Client: The target is a STAS domain-containing protein from an Anaerolineae bacterium.

Target sequence: MFKYHWDDEEKTVFRIIIRPPVIMGEVRDNLSPIYDMLDSVTHDVFVLVDVGNFMGLPPGIAGLAKDIMKNKRAHVPMHIIIGEGNSLKIGYNIVKLAAPRLAERMRIVSTDAEANTLIADYRKSHPPR

Starting binder: MTFKEIAEEFLRLIESDDDEKFDKIAKKNPINYIIAFAMTLAAIFGDEEDLEDVLKYFSKLDQ

This is the structural model for those sequences.
């Protein structure tokens, strides 16, 4: 299951929901519509990636990663992965050690409340102009 | 193969869209999976500098 929507009327928080089974062809086909939605605004957008109980890297992840590598958006200052699982925690700990600059822009939390706290903290440190 | 060589192979497989081989190598053992996961996170959420940092990290572990 792969779904996406704006969490708020102001279009500042964009939610992507991923649950098994993951059909990677469907995910890749929806990248263009997702980018159109992100491009419809010029202000900063926080992207939430809700993976639930993370079961590991889905088949076909390399092709998805290739497509995303080519399509970064400067007005997305942070991606927040919302999920549970030991493999998710281990992966993030490697990122913190290997690429600390990335670990500041990519966070992993267990709950919406934790995600909202990260967004609020970011907004305090980076008030809008 | 060194940790760096495995990480470089995963990056090459991402760039060439070789999902079948990527998935096969990642499932081979827990070390390959960890490297695959780190490379995937850096590719999806990071930039080229972040990918280079992850490669350097694994290169240091080989020493």
């Amino acid at each position: 299951m792969f779904k996406y929507h704006w969490d708020d009327e102001e279009k500042t928080v964009f939610r992507i929901i991923i649950r098994p089974p993951v059909i990677m062809g469907e995910v890749r086909d929806n990248l263009s519509p997702i980018y159109d939605m992100l491009d419809s605004v010029t202000h900063d957008v926080f992207v939430l990636v809700d993976v639930g109980n993370f079961m590991g890297l889905p088949p076909g992840i390399a092709g998805l990663a290739k497509d995303i590598m080519k399509n970064k958006r400067a007005h997305v200052p942070m991606h927040i992965i919302i999920g549970e699982g030991n493999s998710l925690k281990i992966g993030y700990n490697i990122v913190k050690l290997a690429a600390p600059r990335l670990a500041e822009r990519m966070r992993i939390v267990s709950t919406d409340a934790e995600a909202n706290t990260l967004i609020a903290d970011y907004r305090k440190s980076h008030p809008p102009r | 193969m060194t940790f760096k060589e495995i990480a470089e192979e995963f990056l090459r497989l991402i760039e060439s869209d070789d999902d079948e081989k990527f998935d096969k190598i990642a499932k081979k053992n827990p070390i390959n999976y960890i490297i695959a996961f780190a490379m995937t996170l850096a590719a999806i959420f990071g930039d080229e500098e972040d990918l280079e940092d992850v490669l350097k990290y694994f290169s240091k572990l080989d020493q």

Consultant: All structures and outcomes here are computed predictions, unverified by measurement.

Client: In the binder, Tyr33 touches and hydrogen-bonds to target Leu57, while Asp50 pairs with target Arg101 and Arg105. Does the mutant with Tyr33 to Ala and Asp50 to Asn show enhanced affinity?

Consultant: No, predicted affinity is comparable, so the starting design remains the template. Ala33 loses contact, and Asn50 trades its salt bridges for a hydrogen bond to Arg105. Neither original side chain seems essential.

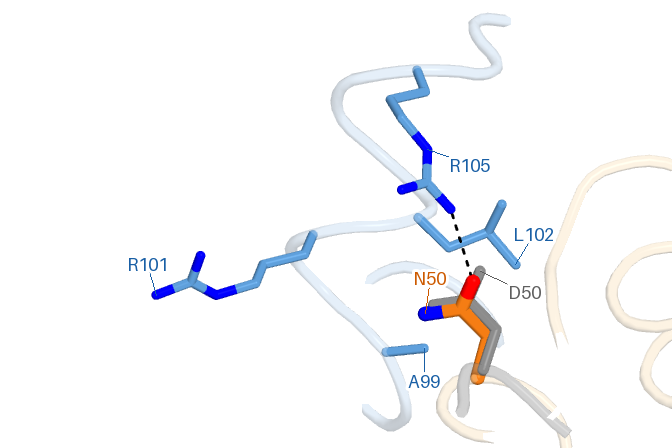
Asp50 to Asn near target Arg101 and Arg105, with the old side chain gray, the new orange and target residues blue. Here and below, any dashes link polar atoms that lie close in one sampled model; the discussion ignores those that don't recur across predictions.

Client: Asp17 pairs with target Arg28, Leu41 meets Gly91, Val95 and Met106, and Ala42 grazes Leu102. Do Asp17 to Asn, Leu41 to Arg and Ala42 to Glu tend to improve or spoil binding?

Consultant: They spoil predicted binding badly. No reliable complex emerges, perhaps because two charges are forced against a greasy patch.

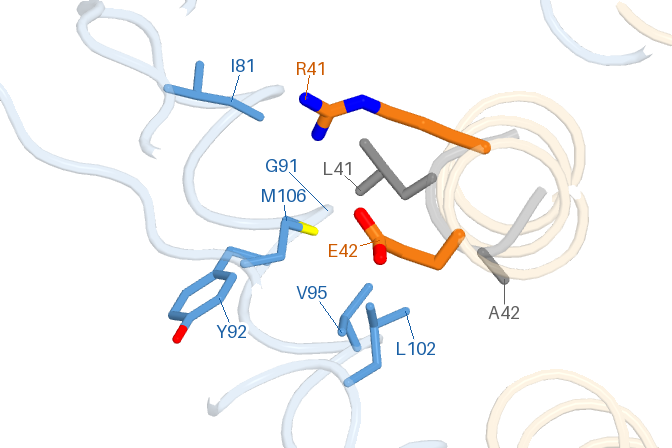
Leu41 to Arg and Ala42 to Glu, overlaid on the template's pose near target Val95, Leu102 and Met106.

Client: Asp23 hydrogen-bonds to target Gly60, Tyr33 to Leu57, and Phe45 lies against His79, Ile81 and Met106. Would I regret ordering Asp23 to Glu, Tyr33 to Leu and Phe45 to Tyr?

Consultant: Probably; predicted binding gets worse. Glu23 only brushes target Pro59, and Leu33 loses contact. Tyr45 keeps the same neighbors, but its hydroxyl may suit those largely nonpolar surroundings poorly.

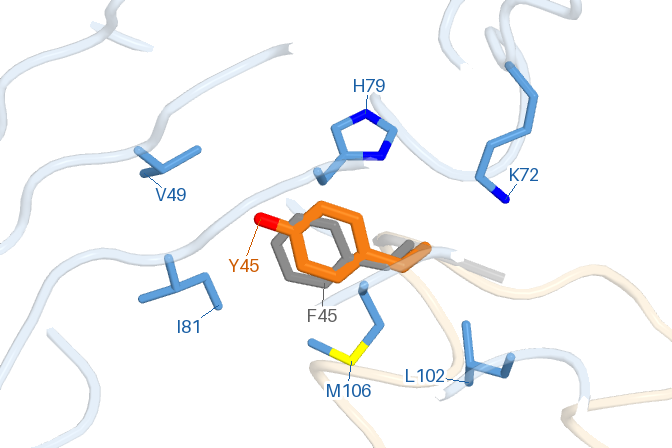
Phe45 to Tyr beside target His79, Ile81 and Met106.

Client: Asp53 touches target Ala99. What is your best estimate for Asp53 to Phe, with Asp23 to Thr and Tyr33 to Ile at the Gly60 and Leu57 contacts?

Consultant: Binding weakens, by this estimate. Phe53 finds no additional partner, while Thr23 and Ile33 disengage. Losing both hydrogen bonds to the target's backbone may be the cost.

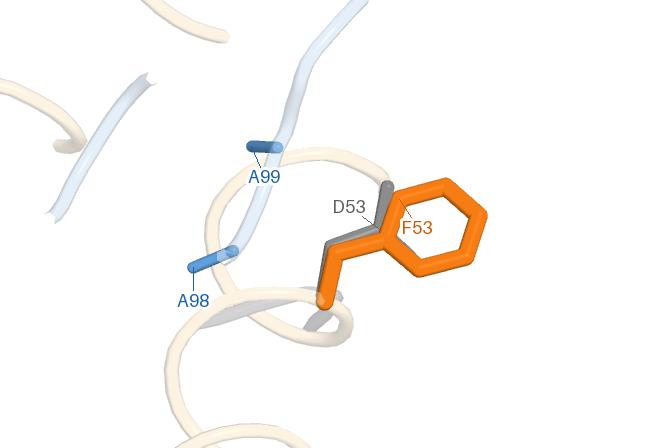
Asp53 to Phe near target Ala98 and Ala99.

Client: Glu15 grazes target Lys66, Glu49 pairs with Arg101, and Val54 touches Ala98. Do Glu15 to Asp, Glu49 to Gln and Val54 to Leu reduce binding?

Consultant: No, predicted binding holds, and the template stays. Asp15's backbone hydrogen-bonds to Lys66, and Leu54 keeps Ala98. Gln49's salt bridge is gone, as is binder Asp19's to target Arg28, suggesting both are dispensable.

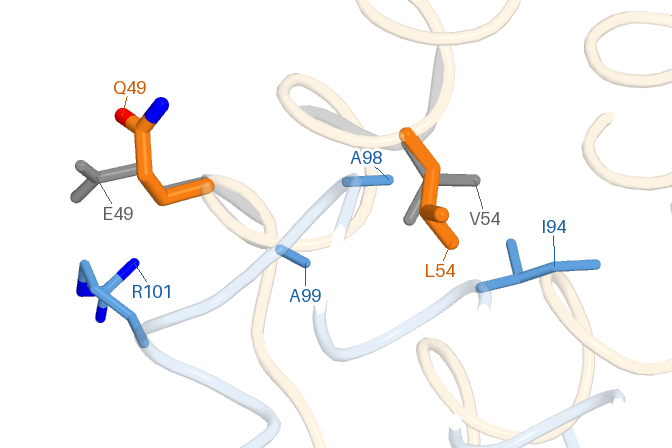
Val54 to Leu and Glu49 to Gln near target Ala98 and Arg101.

Client: Phe22 rests on target Ile61 and Ala62, and Ile44 on Ala65 and Ile68. Is binding gained or reduced with Phe22 to Leu and Ile44 to Val?

Consultant: Greatly reduced, in the prediction. Val44 keeps its partners, but Leu22 loses Ile61, and binder Ile14 leaves the same target helix. Smaller side chains probably underfill this surface.

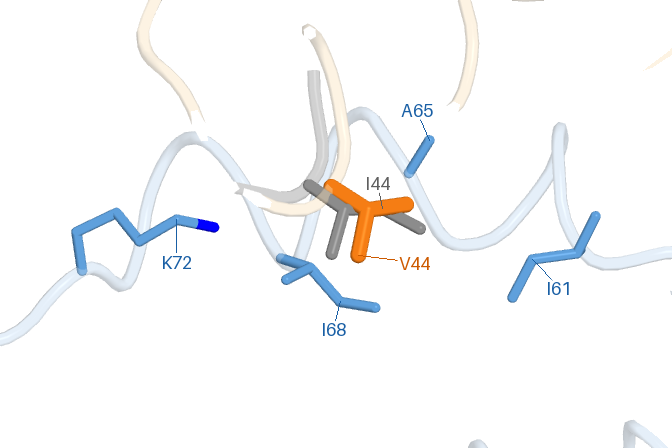
Ile44 to Val beside target Ala65 and Ile68.

Client: Take Phe22 to Gly, Phe45 to Trp and Asp50 to Glu, at the target's Ile61, His79 and arginine contacts respectively. Is affinity enhanced over the template?

Consultant: No, predicted affinity is sharply diminished. Trp45 keeps its neighbors and Glu50 still pairs with Arg105, but Gly22 touches nothing, and binder Ile14 loosens again. Glycine plausibly leaves a hole and destabilizes its helix.

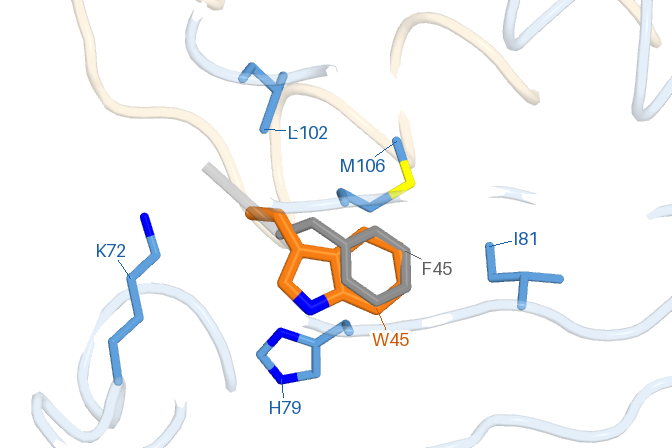
Phe45 to Trp near target His79, Ile81 and Met106.

Client: Ile14 covers target Ala62, Ala65 and Lys66, Asp19 hydrogen-bonds to the backbone of Ala62 and Gly63, and Asp53 touches Ala99. Do Ile14 to Glu, Asp19 to Tyr and Asp53 to Met improve or spoil binding?

Consultant: They are predicted to spoil it severely. Met53 keeps Ala99, Glu14 retains only Ala62, and Tyr19 loses the hydrogen bonds. Aspartate suits the exposed amides at a helix's start, so losing that cap probably matters.

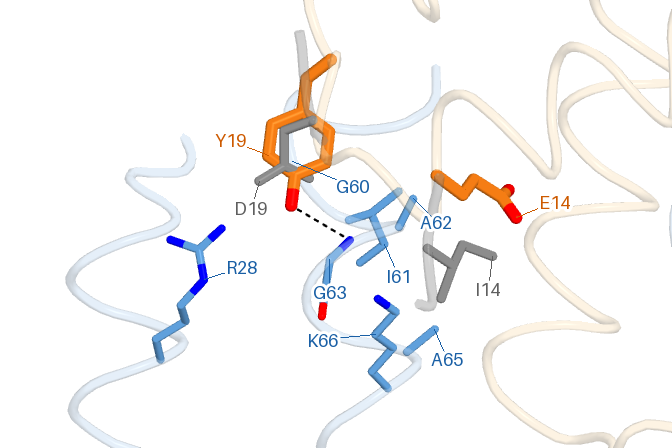
Asp19 to Tyr and Ile14 to Glu near target Ala62, Gly63 and Ala65.

Client: Phe22 covers target Ile61, Asp47 pairs with Arg101, and Tyr57 lies on Leu97 and Ala98. Would I regret Phe22 to Met, Asp47 to Asn and Tyr57 to Lys?

Consultant: Probably; modelled binding gets much worse. The three lose Ile61, Arg101 and Leu97 respectively. Binder Ile14 detaches too, hinting that Phe22's ring helps seat it.

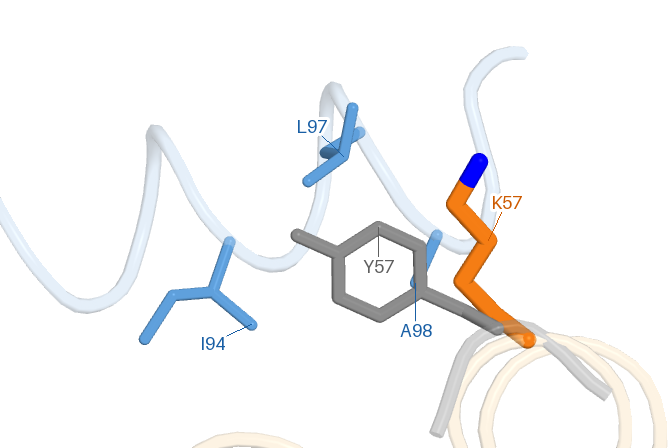
Tyr57 to Lys near target Leu97 and Ala98.

Client: Do Ile14 to Tyr, over target Ala62, Ala65 and Lys66, and Asp47 to Arg, at the Arg101 salt bridge, strengthen, weaken or preserve binding?

Consultant: They weaken it, by this estimate. Tyr14 keeps all three partners, but Arg47 sits near target Arg105, and binder Asp50 loses Arg101. Charge repulsion is a likely contributor.

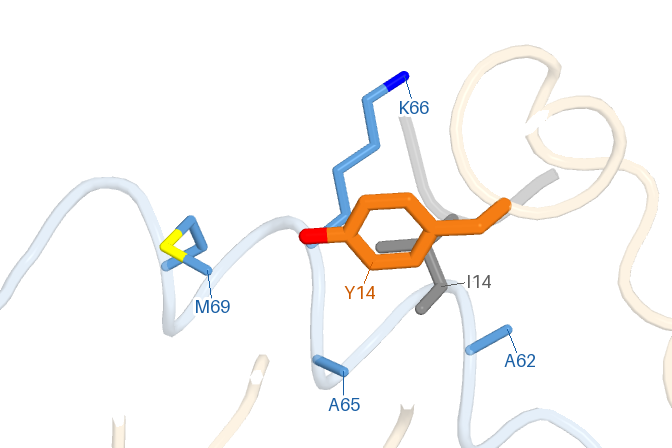
Ile14 to Tyr beside target Ala62, Ala65 and Lys66.

Client: Returning to the target's Ile61, His79 and arginine contacts, do Phe22 to Arg, Phe45 to Met and Asp50 to Asn reduce binding?

Consultant: Yes, drastically in the prediction, leaving no trustworthy pose. Asn50 was tolerated earlier, so suspicion falls on losing the two rings.

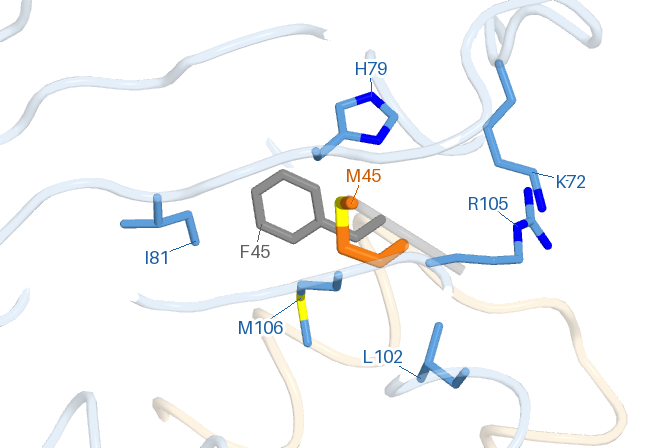
Phe45 to Met near target His79, Ile81 and Met106.

Client: Ile44 touches target Ala65 and Ile68, Phe45 meets His79, and Asp50 holds both arginines. Is binding gained or reduced with Ile44 to Leu, Phe45 to Trp and Asp50 to His?

Consultant: Predicted binding is heavily reduced. Leu44 adds target Leu64 and Trp45 keeps its partners, but His50 and binder Asp47 lose their salt bridges. Those losses were tolerated before, so tryptophan's bulk or leucine's shape may be responsible.

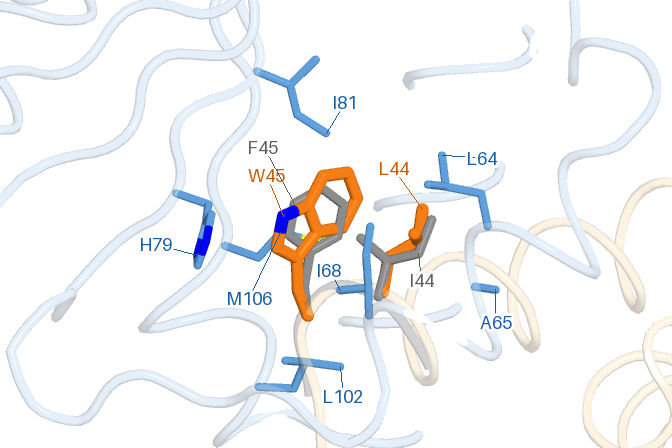
Phe45 to Trp and Ile44 to Leu near target Leu64, Ile68 and His79.

Client: Does combining Asp23 to Glu, at the target Gly60 hydrogen bond, with Ile44 to Met, against Ala65 and Ile68, enhance affinity?

Consultant: Yes, predicted affinity is enhanced, and this mutant becomes the template. Glu23 only skims target Pro59, while Met44 adds Leu64. Leucine reached it too, so methionine's flexibility may matter more than that contact, though neither change is tested alone.

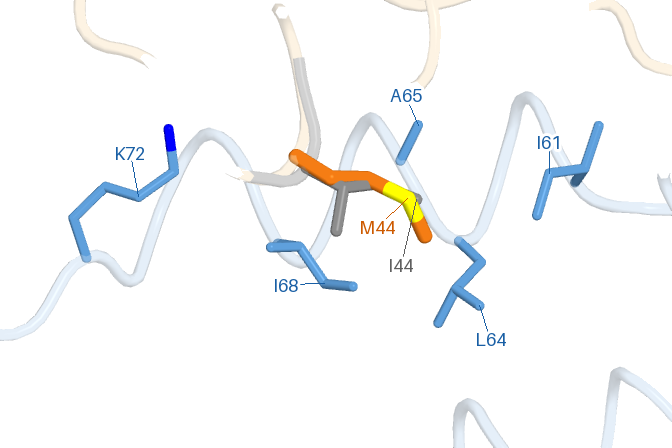
Ile44 to Met beside target Leu64, Ala65 and Ile68.

Client: Leu41 now meets target Val95 and Met106, Ala42 grazes Leu102, and Phe45 adjoins His79. Do Leu41 to Asp, Ala42 to Lys and Phe45 to Tyr improve or spoil binding?

Consultant: They spoil predicted binding badly, with no dependable complex. With either arrangement of charges at 41 and 42, the likely problem is burying them.

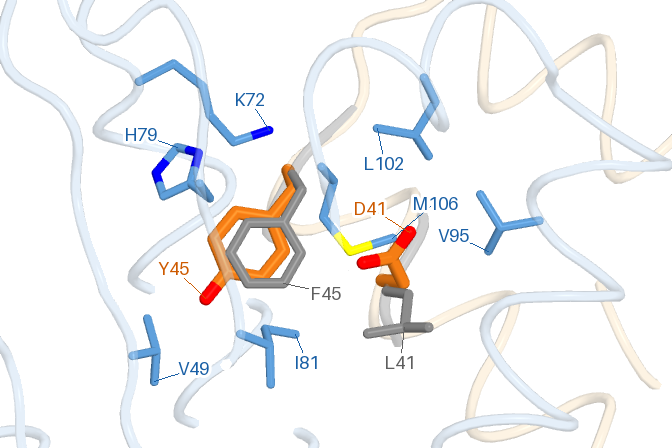
Phe45 to Tyr and Leu41 to Asp, overlaid on the template's pose near target His79, Val95 and Met106.

Client: Asp17 pairs with target Arg28, Leu41 touches Val95 and Met106, and Tyr57 covers Ile94, Leu97 and Ala98. Would I regret Asp17 to Gly, Leu41 to Trp and Tyr57 to Phe?

Consultant: No, predicted binding improves, and all three enter the template. Gly17 gives up its salt bridge, Phe57 keeps Leu97 and Ala98, and Glu23 now hydrogen-bonds to target Gly60. Trp41 additionally reaches Ile81, Leu88 and Ile108, plausibly filling a pocket that leucine left partly empty.

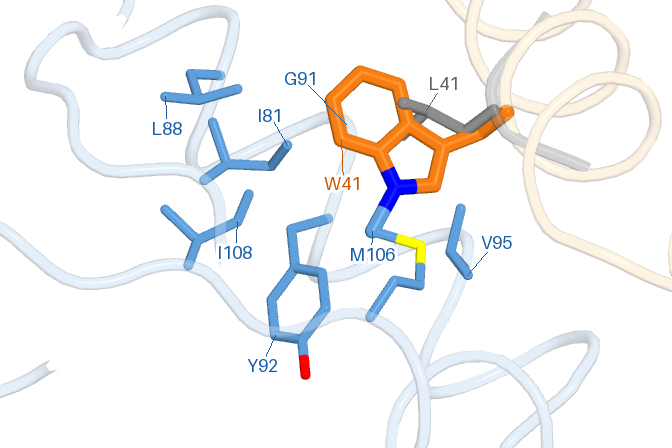
Leu41 to Trp among target Ile81, Leu88, Val95, Met106 and Ile108.

Client: Asp18 grazes target Ala62, Glu23 holds Pro59 and Gly60, and Phe45 touches His79 and Met106. What is your estimate for Asp18 to Pro, Glu23 to Tyr and Phe45 to Leu?

Consultant: Binding weakens greatly, by this estimate. Pro18 makes no lasting contact, and Tyr23 trades the hydrogen bond for contact with target Pro58. Leu45 keeps both partners but may fill the space less well. The contacts alone hardly explain so large a drop.

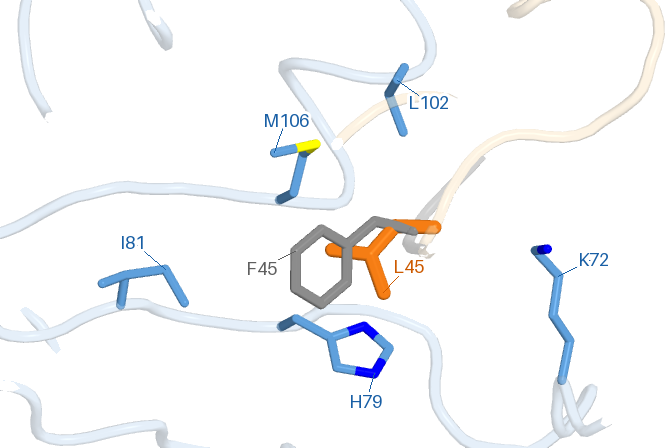
Phe45 to Leu near target His79 and Met106.

Client: Phe37 touches target Phe54, Leu57, Leu88 and Gly91, Ala38 grazes Ile94 and Val95, and Val54 meets Ala98. Do Phe37 to Leu, Ala38 to Val and Val54 to Ile reduce binding?

Consultant: No, they increase predicted binding and are kept. Leu37 trades Leu88 and Gly91 for Ser87, Val38 settles against Gly91, Ile94 and Val95, and Ile54 shifts to Ala99. Binder Trp41 gains Gly91 but loses Val95. Redistributing bulk probably fits this target helix better.

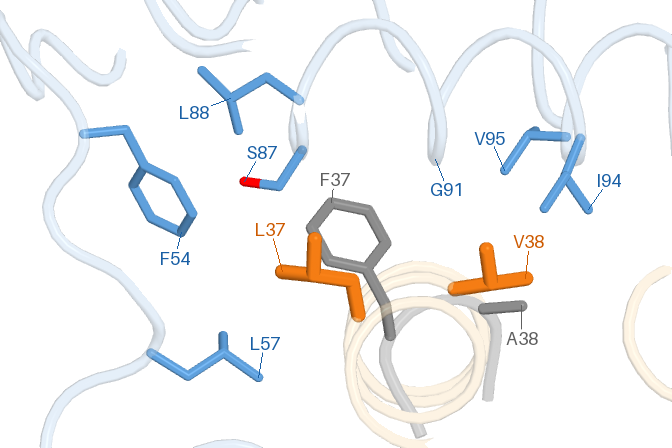
Phe37 to Leu and Ala38 to Val near target Leu57, Ser87, Gly91 and Val95.

Client: Which design is best overall?

Consultant: That last mutant, with a confidently modelled interface and far better predicted binding than the start. It carries Gly17, Glu23, Leu37, Val38, Trp41, Met44, Ile54 and Phe57.

Final sequence: MTFKEIAEEFLRLIESGDDEKFEKIAKKNPINYIIALVMTWAAMFGDEEDLEDILKFFSKLDQ

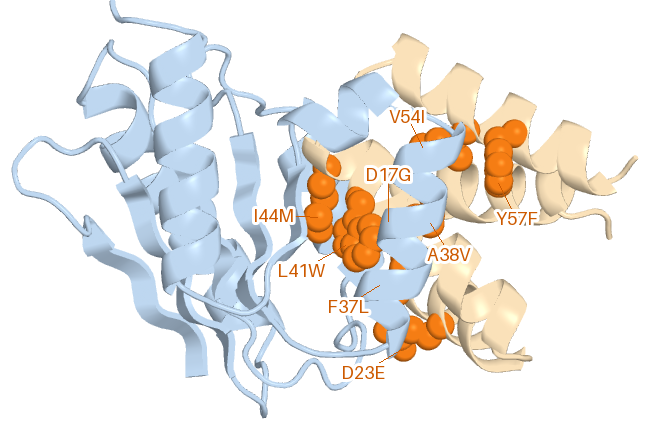
The final complex, with the target pale blue, the binder pale orange and changed side chains as orange spheres.

Client: What does this target want from a binder?

Consultant: The predictions favor a close-fitting hydrophobic core, though changes came in groups, so individual credit is inferred. Binder position 41 suits tryptophan, reaching target Ile81, Leu88 and Ile108, supported by Leu37, Val38 and flexible Met44. Phe22, over target Ile61, and Phe45, against His79 and Met106, appear best kept, since every mutant replacing either fares worse.

Around that core, the predictions favor nonpolar Ile14, a ring at 57 over target Leu97, Asp19 and Glu23 hydrogen-bonding to the target backbone at Gly60 through Gly63, and acidic residues facing Arg101 and Arg105, although individual salt bridges seem expendable. They argue against charges at binder positions 41 and 42, a positive residue at 47, and losing the aromatic ring at 22.